Biochemist: The target is a bacterial HxlR family transcriptional regulator: MEAAISLIDGKWKAVILYHLQDGPVRFNELRRRSGTVTQRMLTNQLRELEADGLIEREIFVQVPPKVEYRLSDRGRTLTPIIEALKTWGDANMDLFARR

The starting design is an antibody Fv: VH: EVKLQESGGGLVQPGGSMKLSCVASGFEFSIFDMSWVRQSPEKGLEWVAEIRNKDYNYATHYAESVKGKFIISRDDSKSRLYLQMNSLRAEDTGIYYCVLPRSVRRPFAYWGQGTSVTVSS VL: DIQLTQSPAFMAASPGEKVTITCSVSSSISSSYLHWYQQKSETSPKPWIYGASNLESGVPVRFSGSGSGTSYSLTISSMEAEDAATYYCQQSYSGPVTFGGGTKLEIK

The predicted pose of the binder on its target:
């Protein structure tokens, strides 16, 4: 339990995984979809997810370089869990309003 | 166009040392991880070492067969990859390739032409 | 470490023959991480098939790849002289990356 939670903990990891569900996404588009995340924070979160084997980075040699992120095969197995979190969060928005 | 050009191979006595170099061009070297792969008749193709890019603090990993003997390094300002090979033995004989991975789904997307290393008395 | 065993080690085929070479993997892997390389005399290996079944750019459509789990294959539907080469499989599923021993394919 604790080990699995640590792989997606914090504000941004589950959000990133959610936005990668439909295929590869370029860095700037992922940043735009993730809201107020800074470039440095997004980079760090992506590195951690990659180190944990949940996402994969692909770099194209074109000029300027294109960098895409996608779910790994293992990362895709988290999709049902990420969708359950989203569904629960949508149904419980009142908890977040008192903040 | 991606170009990888190895150099520094040759004949060396057992116990000797040799440093291989790879010059890269046609892409932004500093954002890619780099690896060395070797090929011999006895062992075929064998991954040797990798060095990660600056974003990963240049972390290195080695095949068990060369750990403690070989040192991979890079100079991003010169777009060069290096392999320092020490305590060479006959089993280290082969062609050494500089390789450029794109991702785990597209490993070793680009290869240099190779440089030959012969360890013989 | 994951070991890859290729079969056959050597074969020859006449022009027009169907060729199949196999790669046996010591433990089950996802096909997304099984790759093939073509190597001709005195040249470096070239990426040929990635993710078991996807042809690299410029690879003739007579080539195909298939498989899952522990068994993968590369097939040439109709052998041509230019297909004579050594073919290697490789896995990137689990570190360290490893290669098969190669299959040397000659034209008769």
């Amino acid at each position: 339990m604790e080990a699995a939670i640590s792989l997606i903990d914090g504000k941004w990891k589950a959000v990133i995984l959610y936005h990668l569900q439909d295929g590869p996404v370029r860095f700037n588009e992922l940043r735009r979809r993730s809201g107020t995340v800074t470039q440095r924070m997004l980079t760090n979160q992506l590195r951690e997810l990659e180190a944990d084997g949940l996402i994969e980075r692909e770099i194209f040699v074109q000029v300027p370089p294109k960098v895409e992120y996608r779910l790994s095969d293992r990362g895709r197995t988290l999709t049902p869990i990420i969708e359950a979190l989203k569904t629960w969060g949508d149904a419980n928005m009142d908890l977040f309003a008192r903040r | 166009e991606v170009k990888l050009q190895e150099s520094g191979g040759g004949l060396v006595q057992p116990g000797g040392s040799m440093k291989l170099s790879c010059v890269a061009s046609g892409f932004e070297f500093s954002i890619f991880d780099m690896s060395w792969v070797r090929q011999s008749p006895e062992k075929g193709l064998e991954w040797v070492a990798e060095i990660r890019n600056k974003d990963y603090n240049y972390a290195t990993h080695y095949a068990e067969s060369v750990k403690g003997k070989f040192i991979i390094s890079r100079d991003d300002s010169k777009s060069r990859l290096y392999l320092q090979m020490n305590s060479l033995r006959a089993e280290d004989t082969g062609i050494y390739y500089c390789v450029l991975p794109r991702s785990v789904r597209r490993p070793f997307a680009y290869w240099g032409q190779g440089t030959s290393v012969t360890v013989s008395s | 470490d994951i070991q890859l065993t290729q079969s056959p080690a050597f074969m020859a085929a006449s022009p027009g023959e169907k060729v199949t070479i196999t790669c046996s993997v010591s433990s089950s892997i996802s096909s997304s991480y099984l790759h093939w390389y073509q190597q001709k005399s005195e040249t470096s290996p070239k990426p040929w098939i990635y993710g078991a079944s996807n042809l690299e750019s410029g690879v003739p459509v007579r080539f195909s790849g298939s498989g899952s789990g522990t068994s993968y294959s590369l097939t040439i539907s109709s052998m041509e002289a230019e297909d004579a080469a050594t073919y290697y499989c490789q896995q990137s599923y689990s570190g360290p990356v490893t290669f098969g021993g190669g299959t040397k394919l000659e034209i008769k």

How does it sit on the target?

Structural biologist: It has no reliable placement. All structures and effects on binding here are computed, presumably sensible estimates rather than measurements. Numbering runs sequentially along each chain; binder residues carry VH or VL, and the rest belong to the target.

Biochemist: What happens in the first trial, with VH F27->I and VH R105->F?

Structural biologist: The pair ranks worse, so the start remains the working design. Neither version settles into a dependable pose, so contacts cannot explain the difference.

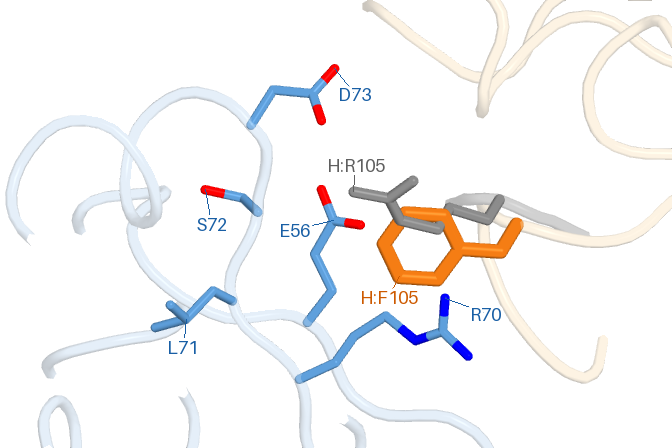
VH R105->F, with the old side chain gray, the new one orange, and target E56, R70, L71, S72 and D73 blue. Dashes in these pictures mark polar contacts in a single prediction; the description keeps to bonds found in a majority of the models.

Biochemist: And VH I31->V with VH Y56->F?

Structural biologist: That ranks better and becomes the working design. A defined pose appears: VH V31 in CDR-H1 touches P65 and hydrogen bonds through its backbone to R57, while VH F56 in CDR-H2 lies against R47 and R57. Either substitution could be responsible.

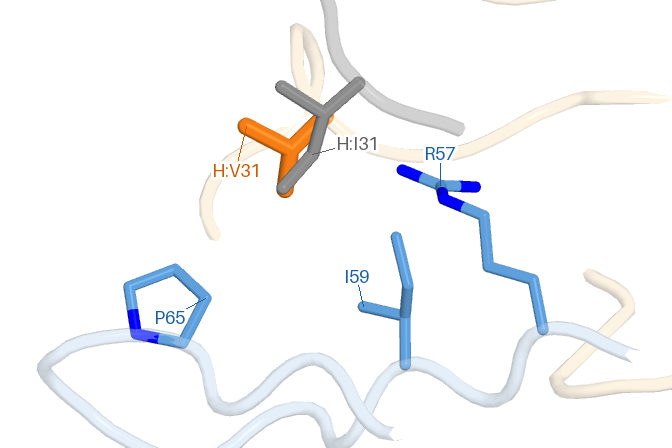
VH I31->V beside target R57, I59 and P65.

Biochemist: What about VL S32->R with VL Y33->H?

Structural biologist: They rank far worse. In CDR-L1, VL S32 hydrogen bonds to D73, while VL Y33 rests against E56 and D73, hydrogen bonding to the former and to the latter's backbone. With the substitutions the pose becomes uncertain, although arginine might seem suited to this acidic patch.

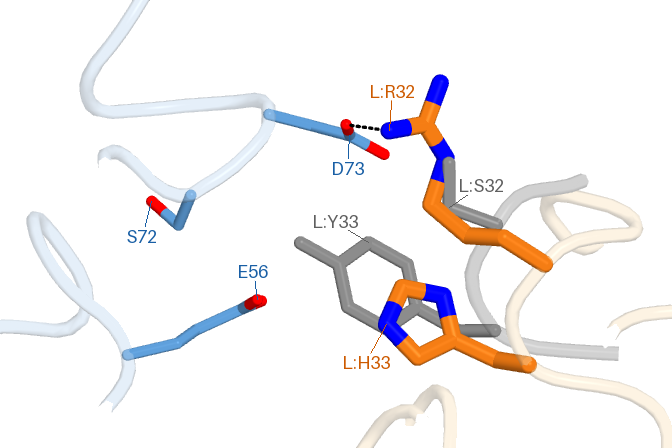
VL S32->R and VL Y33->H near target E56, S72 and D73.

Biochemist: Suppose VL Y33->H comes with VH V31->I instead?

Structural biologist: This is expected to reduce affinity sharply, and again no clear pose forms. The shared histidine is the likely suspect, perhaps too short to reproduce tyrosine's bonds, though a larger side chain beside P65 may contribute.

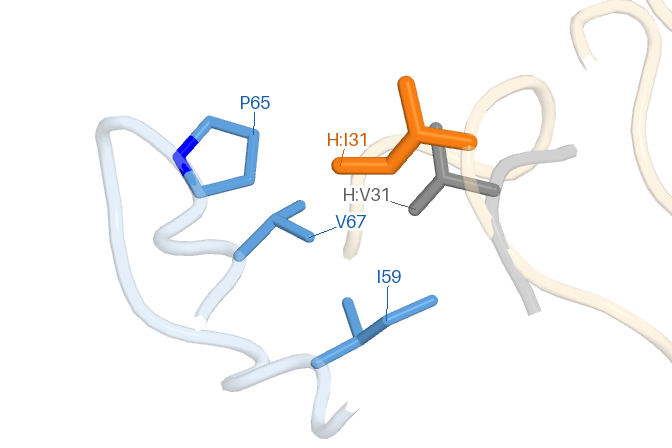
VH V31->I with target I59, P65 and V67.

Biochemist: How does VH F56->I fare alone?

Structural biologist: It ranks worse. Isoleucine keeps the contact with R47 but loses R57. A flat ring probably spans the two arginines better than a short, branched side chain.

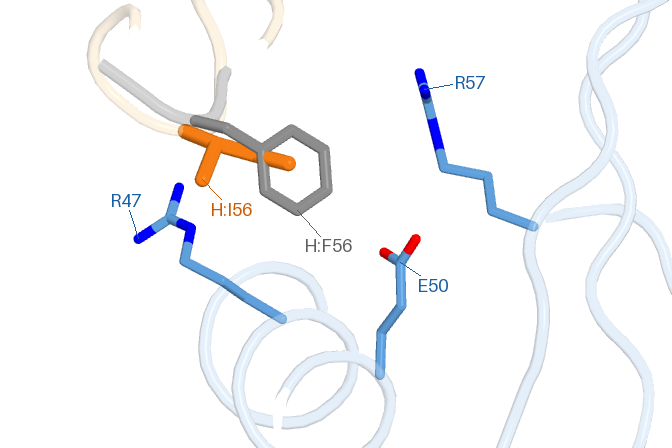
VH F56->I among target R47, E50 and R57.

Biochemist: What do VH R52->K and VH R102->L do?

Structural biologist: They are expected to enhance affinity greatly, and both are kept. VH K52 preserves the salt bridge to E50, still near the like-charged R57. In CDR-H3, VH L102 retains the backbone-to-backbone hydrogen bond with I59, but gives up arginine's salt bridge to E58 and its packing against E58 and F60. Elsewhere, VH D33 gains a salt bridge to R57, while VH F27 and VH Y110 stop packing against V61. The new charge pair may outweigh those losses, but neither substitution can be credited alone.

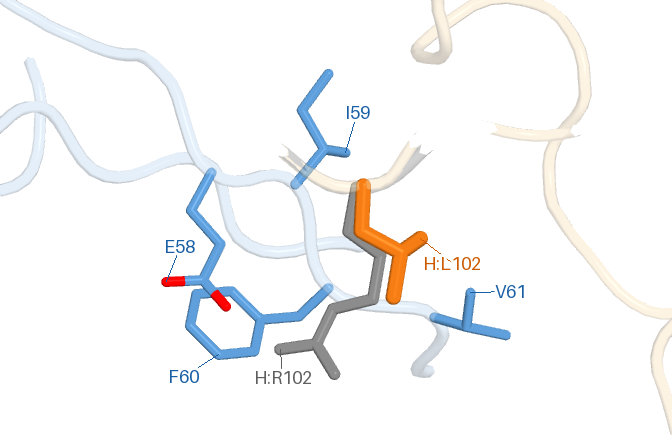
VH R102->L alongside target E58, I59, F60 and V61.

Biochemist: From there, what about VH G26->L with VH L102->F?

Structural biologist: That trial ranks worse. VH F102 keeps the I59 backbone bond and reaches V61, but VH F32 loses F60. VH L26 finds no lasting contact, whereas glycine grazes V61. The added bulk may shift the neighbouring packing.

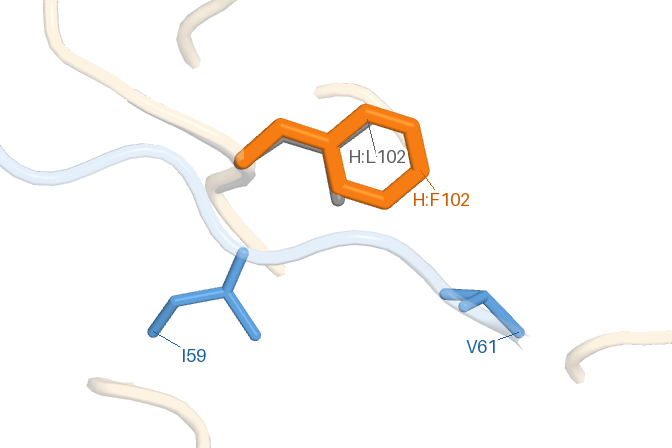
VH L102->F near target I59 and V61.

Biochemist: And VL S30->T with VL Y33->W?

Structural biologist: A large reduction in affinity is expected. VL S30 touches and hydrogen bonds to D73, alongside the tyrosine, and the variant cannot be placed reliably. Larger side chains may not fit this polar cluster, and tryptophan lacks tyrosine's hydroxyl.

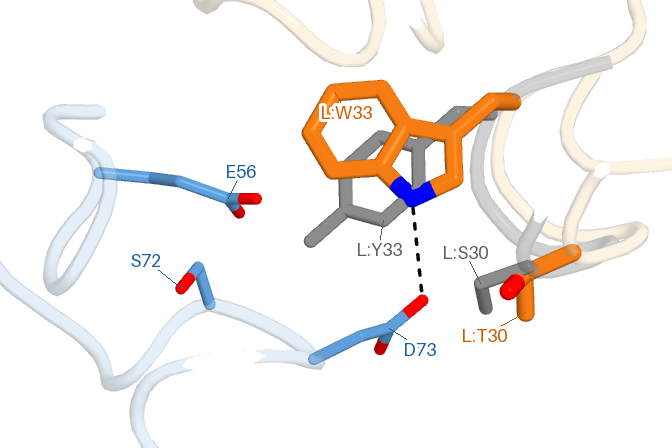
VL S30->T and VL Y33->W beside target E56, S72 and D73.

Biochemist: What comes of VH D55->N with VH F56->L?

Structural biologist: It ranks far worse. In the working design, VH F56 now nestles among R47, E50, R57 and Y69; leucine reaches only R47. The backbone hydrogen bond from VH D55 to R47 disappears, as does the salt bridge between VH K52 and E50. The whole loop seems to loosen.

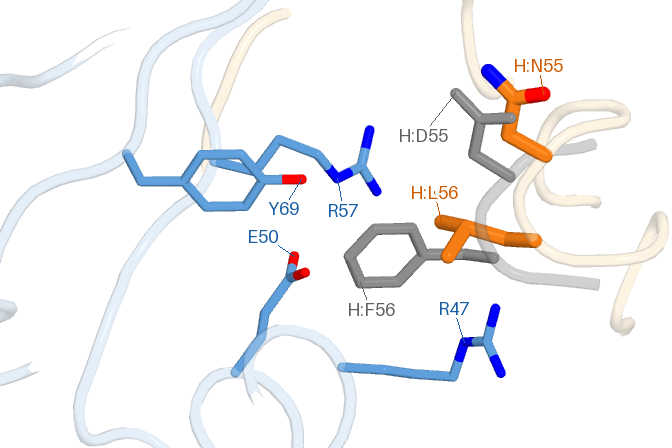
VH D55->N and VH F56->L with target R47, E50, R57 and Y69.

Biochemist: How about VH K52->P and VH S103->L?

Structural biologist: Together they rank far worse, leaving no trustworthy pose. Proline cannot replace lysine's charge pairing with E50 and may distort the loop, while leucine may crowd the spot where VH S103 meets E58.

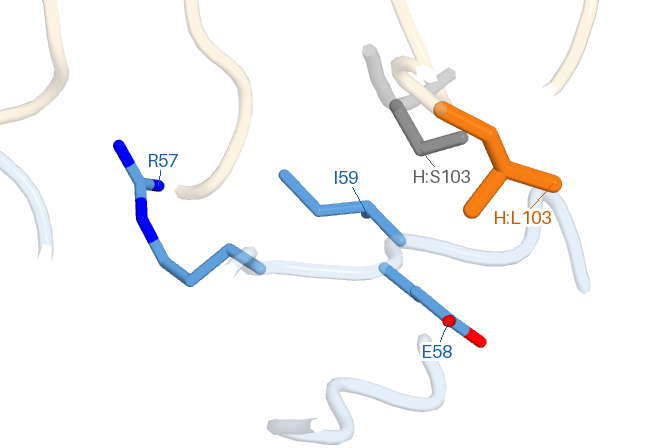
VH S103->L next to target R57, E58 and I59.

Biochemist: What does VH D33->L do by itself?

Structural biologist: It is expected to reduce affinity greatly. Leucine cannot form aspartate's salt bridge with R57, and the pose becomes undefined. Since this is a lone substitution, it suggests that the negative charge there is an anchor.

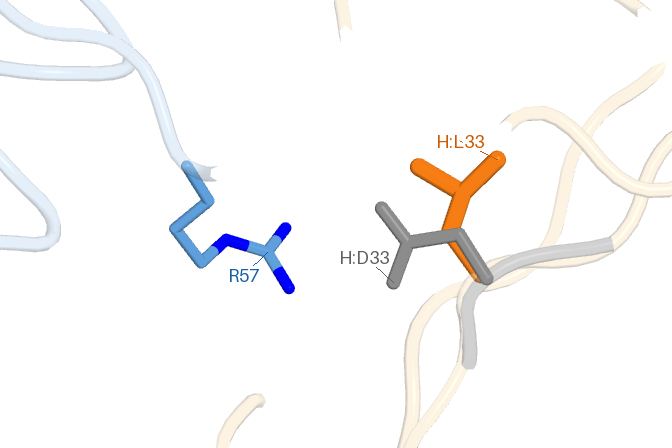
VH D33->L laid onto the earlier design's pose, beside target R57.

Biochemist: And VH N53->L with VH S103->A?

Structural biologist: The result ranks worse. VH N53 only brushes R57 and I59, and leucine brushes just R57. VH A103 still meets E58. VH L102 gains V61 while VH F32 loses F60, but these small shifts offer no clear explanation.

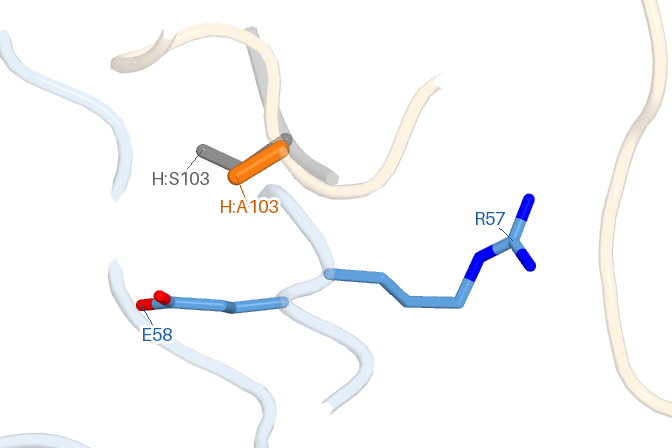
VH S103->A near target R57 and E58.

Biochemist: What about VH N57->D?

Structural biologist: It ranks about the same, so the working design stays. A glancing contact with R47 becomes packing and a salt bridge. Possibly the cost of stripping water from the charges cancels the gain.

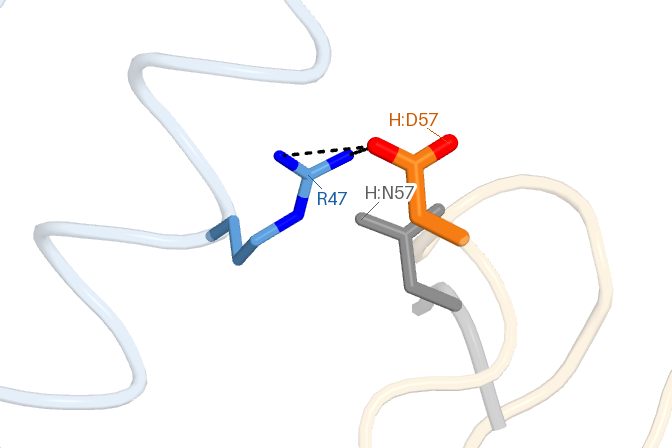
VH N57->D beside target R47.

Biochemist: How does VH F32->Y turn out?

Structural biologist: It ranks far worse. Phenylalanine lies against I59, F60 and V61. Tyrosine keeps I59 and V61 but trades F60 packing for a hydrogen bond to that residue's backbone, and VH L102 picks up V61. A hydroxyl may be costly in this nonpolar patch, though the contacts hardly explain so large a drop.

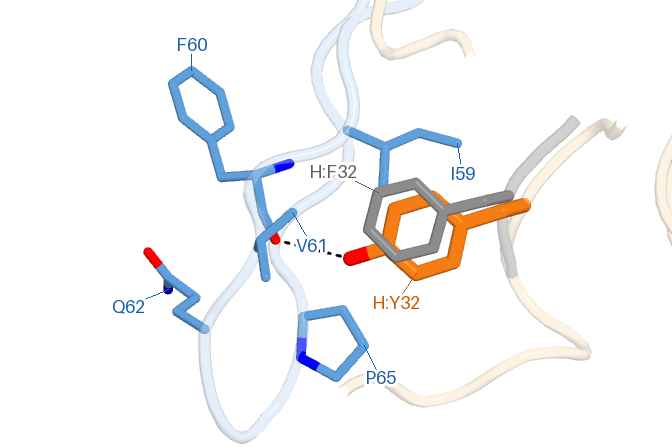
VH F32->Y among target I59, F60, V61, Q62 and P65.

Biochemist: What happens with VH Y110->G and VL Y33->D?

Structural biologist: Expected affinity falls steeply. Aspartate loses the tyrosine's bonds and puts a negative charge near D73, probably repelling it. Glycine removes a faint touch on V61. VH R105 also stops packing against R70, as does VL S30 against D73, and VL Y93 loses its hydrogen bond to R74.

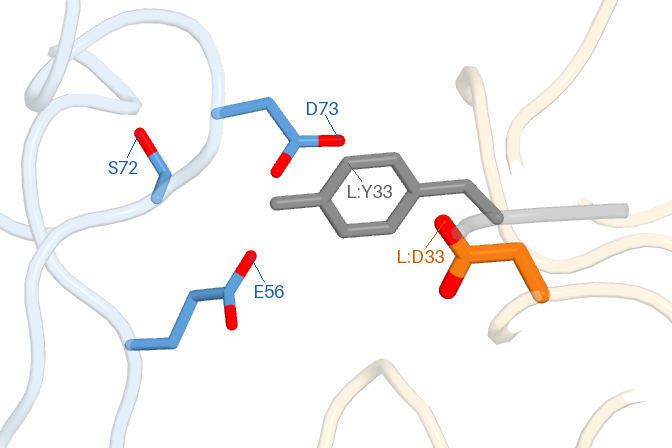
VL Y33->D with target E56, S72 and D73.

Biochemist: And VH F56->Y with VL S32->H?

Structural biologist: This pair ranks worse. VH Y56 adds hydrogen bonds to E50 and R57 but loses Y69. VL H32 still bonds to D73, while the bond from VL Y93 to R74 goes. The new bonds apparently fail to compensate, though the cost could come from either substitution.

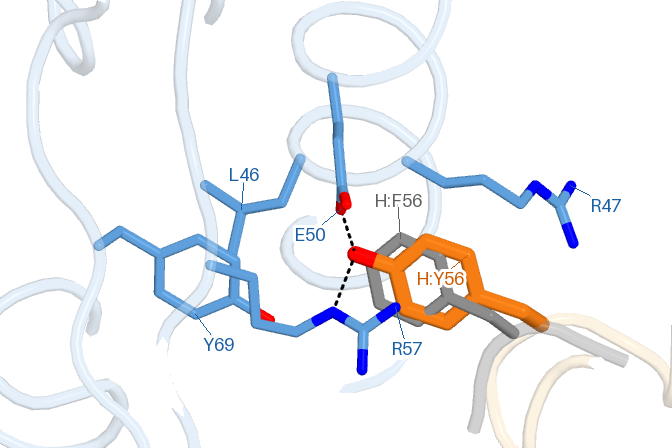
VH F56->Y among target L46, R47, E50, R57 and Y69.

Biochemist: What about VH F32->W?

Structural biologist: It ranks far worse, with no dependable pose. The larger ring probably cannot fit where phenylalanine meets I59, F60 and V61. As with tyrosine, enlarging this side chain seems poorly tolerated.

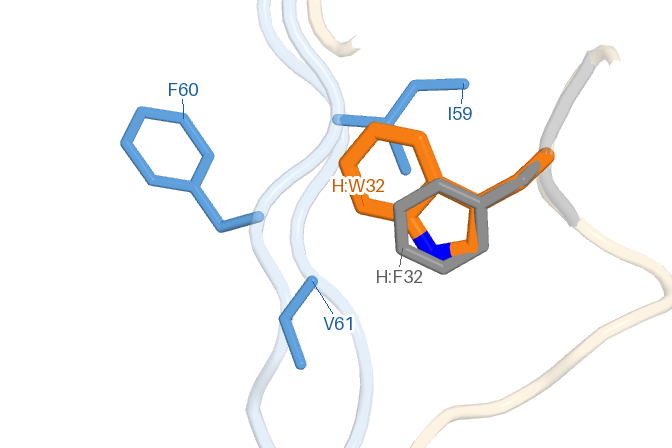
VH F32->W laid onto the earlier design's pose, near target I59, F60 and V61.

Biochemist: How does VH G26->I do?

Structural biologist: It is expected to enhance affinity and joins the working design. Isoleucine rests against V61, which glycine only skims, and VH F27 gains V63, P64 and P65, although VH F32 loses F60. Broader nonpolar contact with this target loop plausibly explains the gain. Leucine here makes no steady contact, so branching may matter, but its trial includes a second substitution.

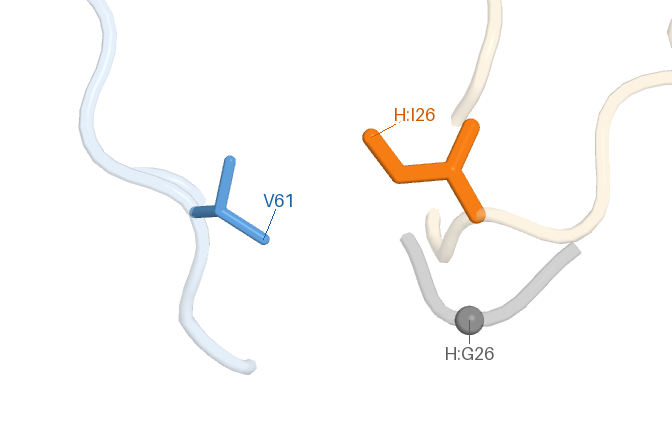
VH G26->I beside target V61.

Biochemist: Which design is best overall?

Structural biologist: That one, which ranks far better than the start and has a confidently predicted interface. It carries VH G26->I, VH I31->V, VH R52->K, VH Y56->F and VH R102->L, with VL unchanged: VH: EVKLQESGGGLVQPGGSMKLSCVASIFEFSVFDMSWVRQSPEKGLEWVAEIKNKDFNYATHYAESVKGKFIISRDDSKSRLYLQMNSLRAEDTGIYYCVLPLSVRRPFAYWGQGTSVTVSS VL: DIQLTQSPAFMAASPGEKVTITCSVSSSISSSYLHWYQQKSETSPKPWIYGASNLESGVPVRFSGSGSGTSYSLTISSMEAEDAATYYCQQSYSGPVTFGGGTKLEIK

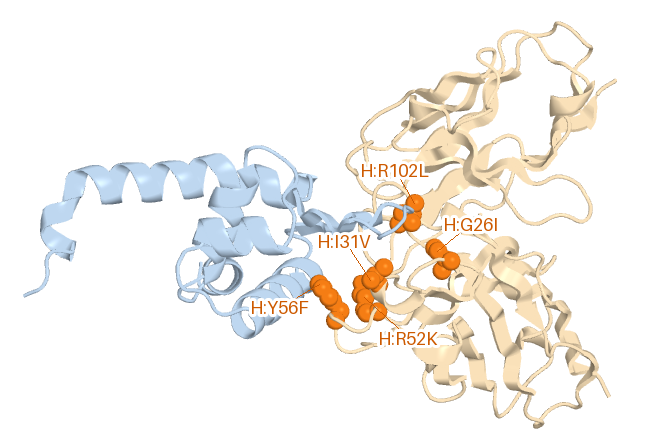
The final complex, with the target pale blue, the binder pale orange and side chains that differ from the start as orange spheres.

Biochemist: So what does this target want from a binder?

Structural biologist: The predictions favor matching three patches. The stretch from I59 to P65 suits nonpolar side chains, namely VH I26, VH F27, VH V31 and especially VH F32, with VH L102 pairing its backbone with I59.

Around R47, E50 and R57, they favor a phenyl ring at VH F56 and an acid at VH D33, with VH K52 supplying the positive partner for E50.

The acidic E56 and D73 suit hydrogen bond donors, VL S30, VL S32 and VL Y33, plus VH R105, which forms salt bridges to both.

The predictions argue against enlarging VH F32, making VH F56 aliphatic or making VH D33 nonpolar. Every trial replacing VL Y33 also ranks far worse, though each includes another substitution. An extra hydrogen bond or salt bridge is not enough by itself to raise predicted affinity.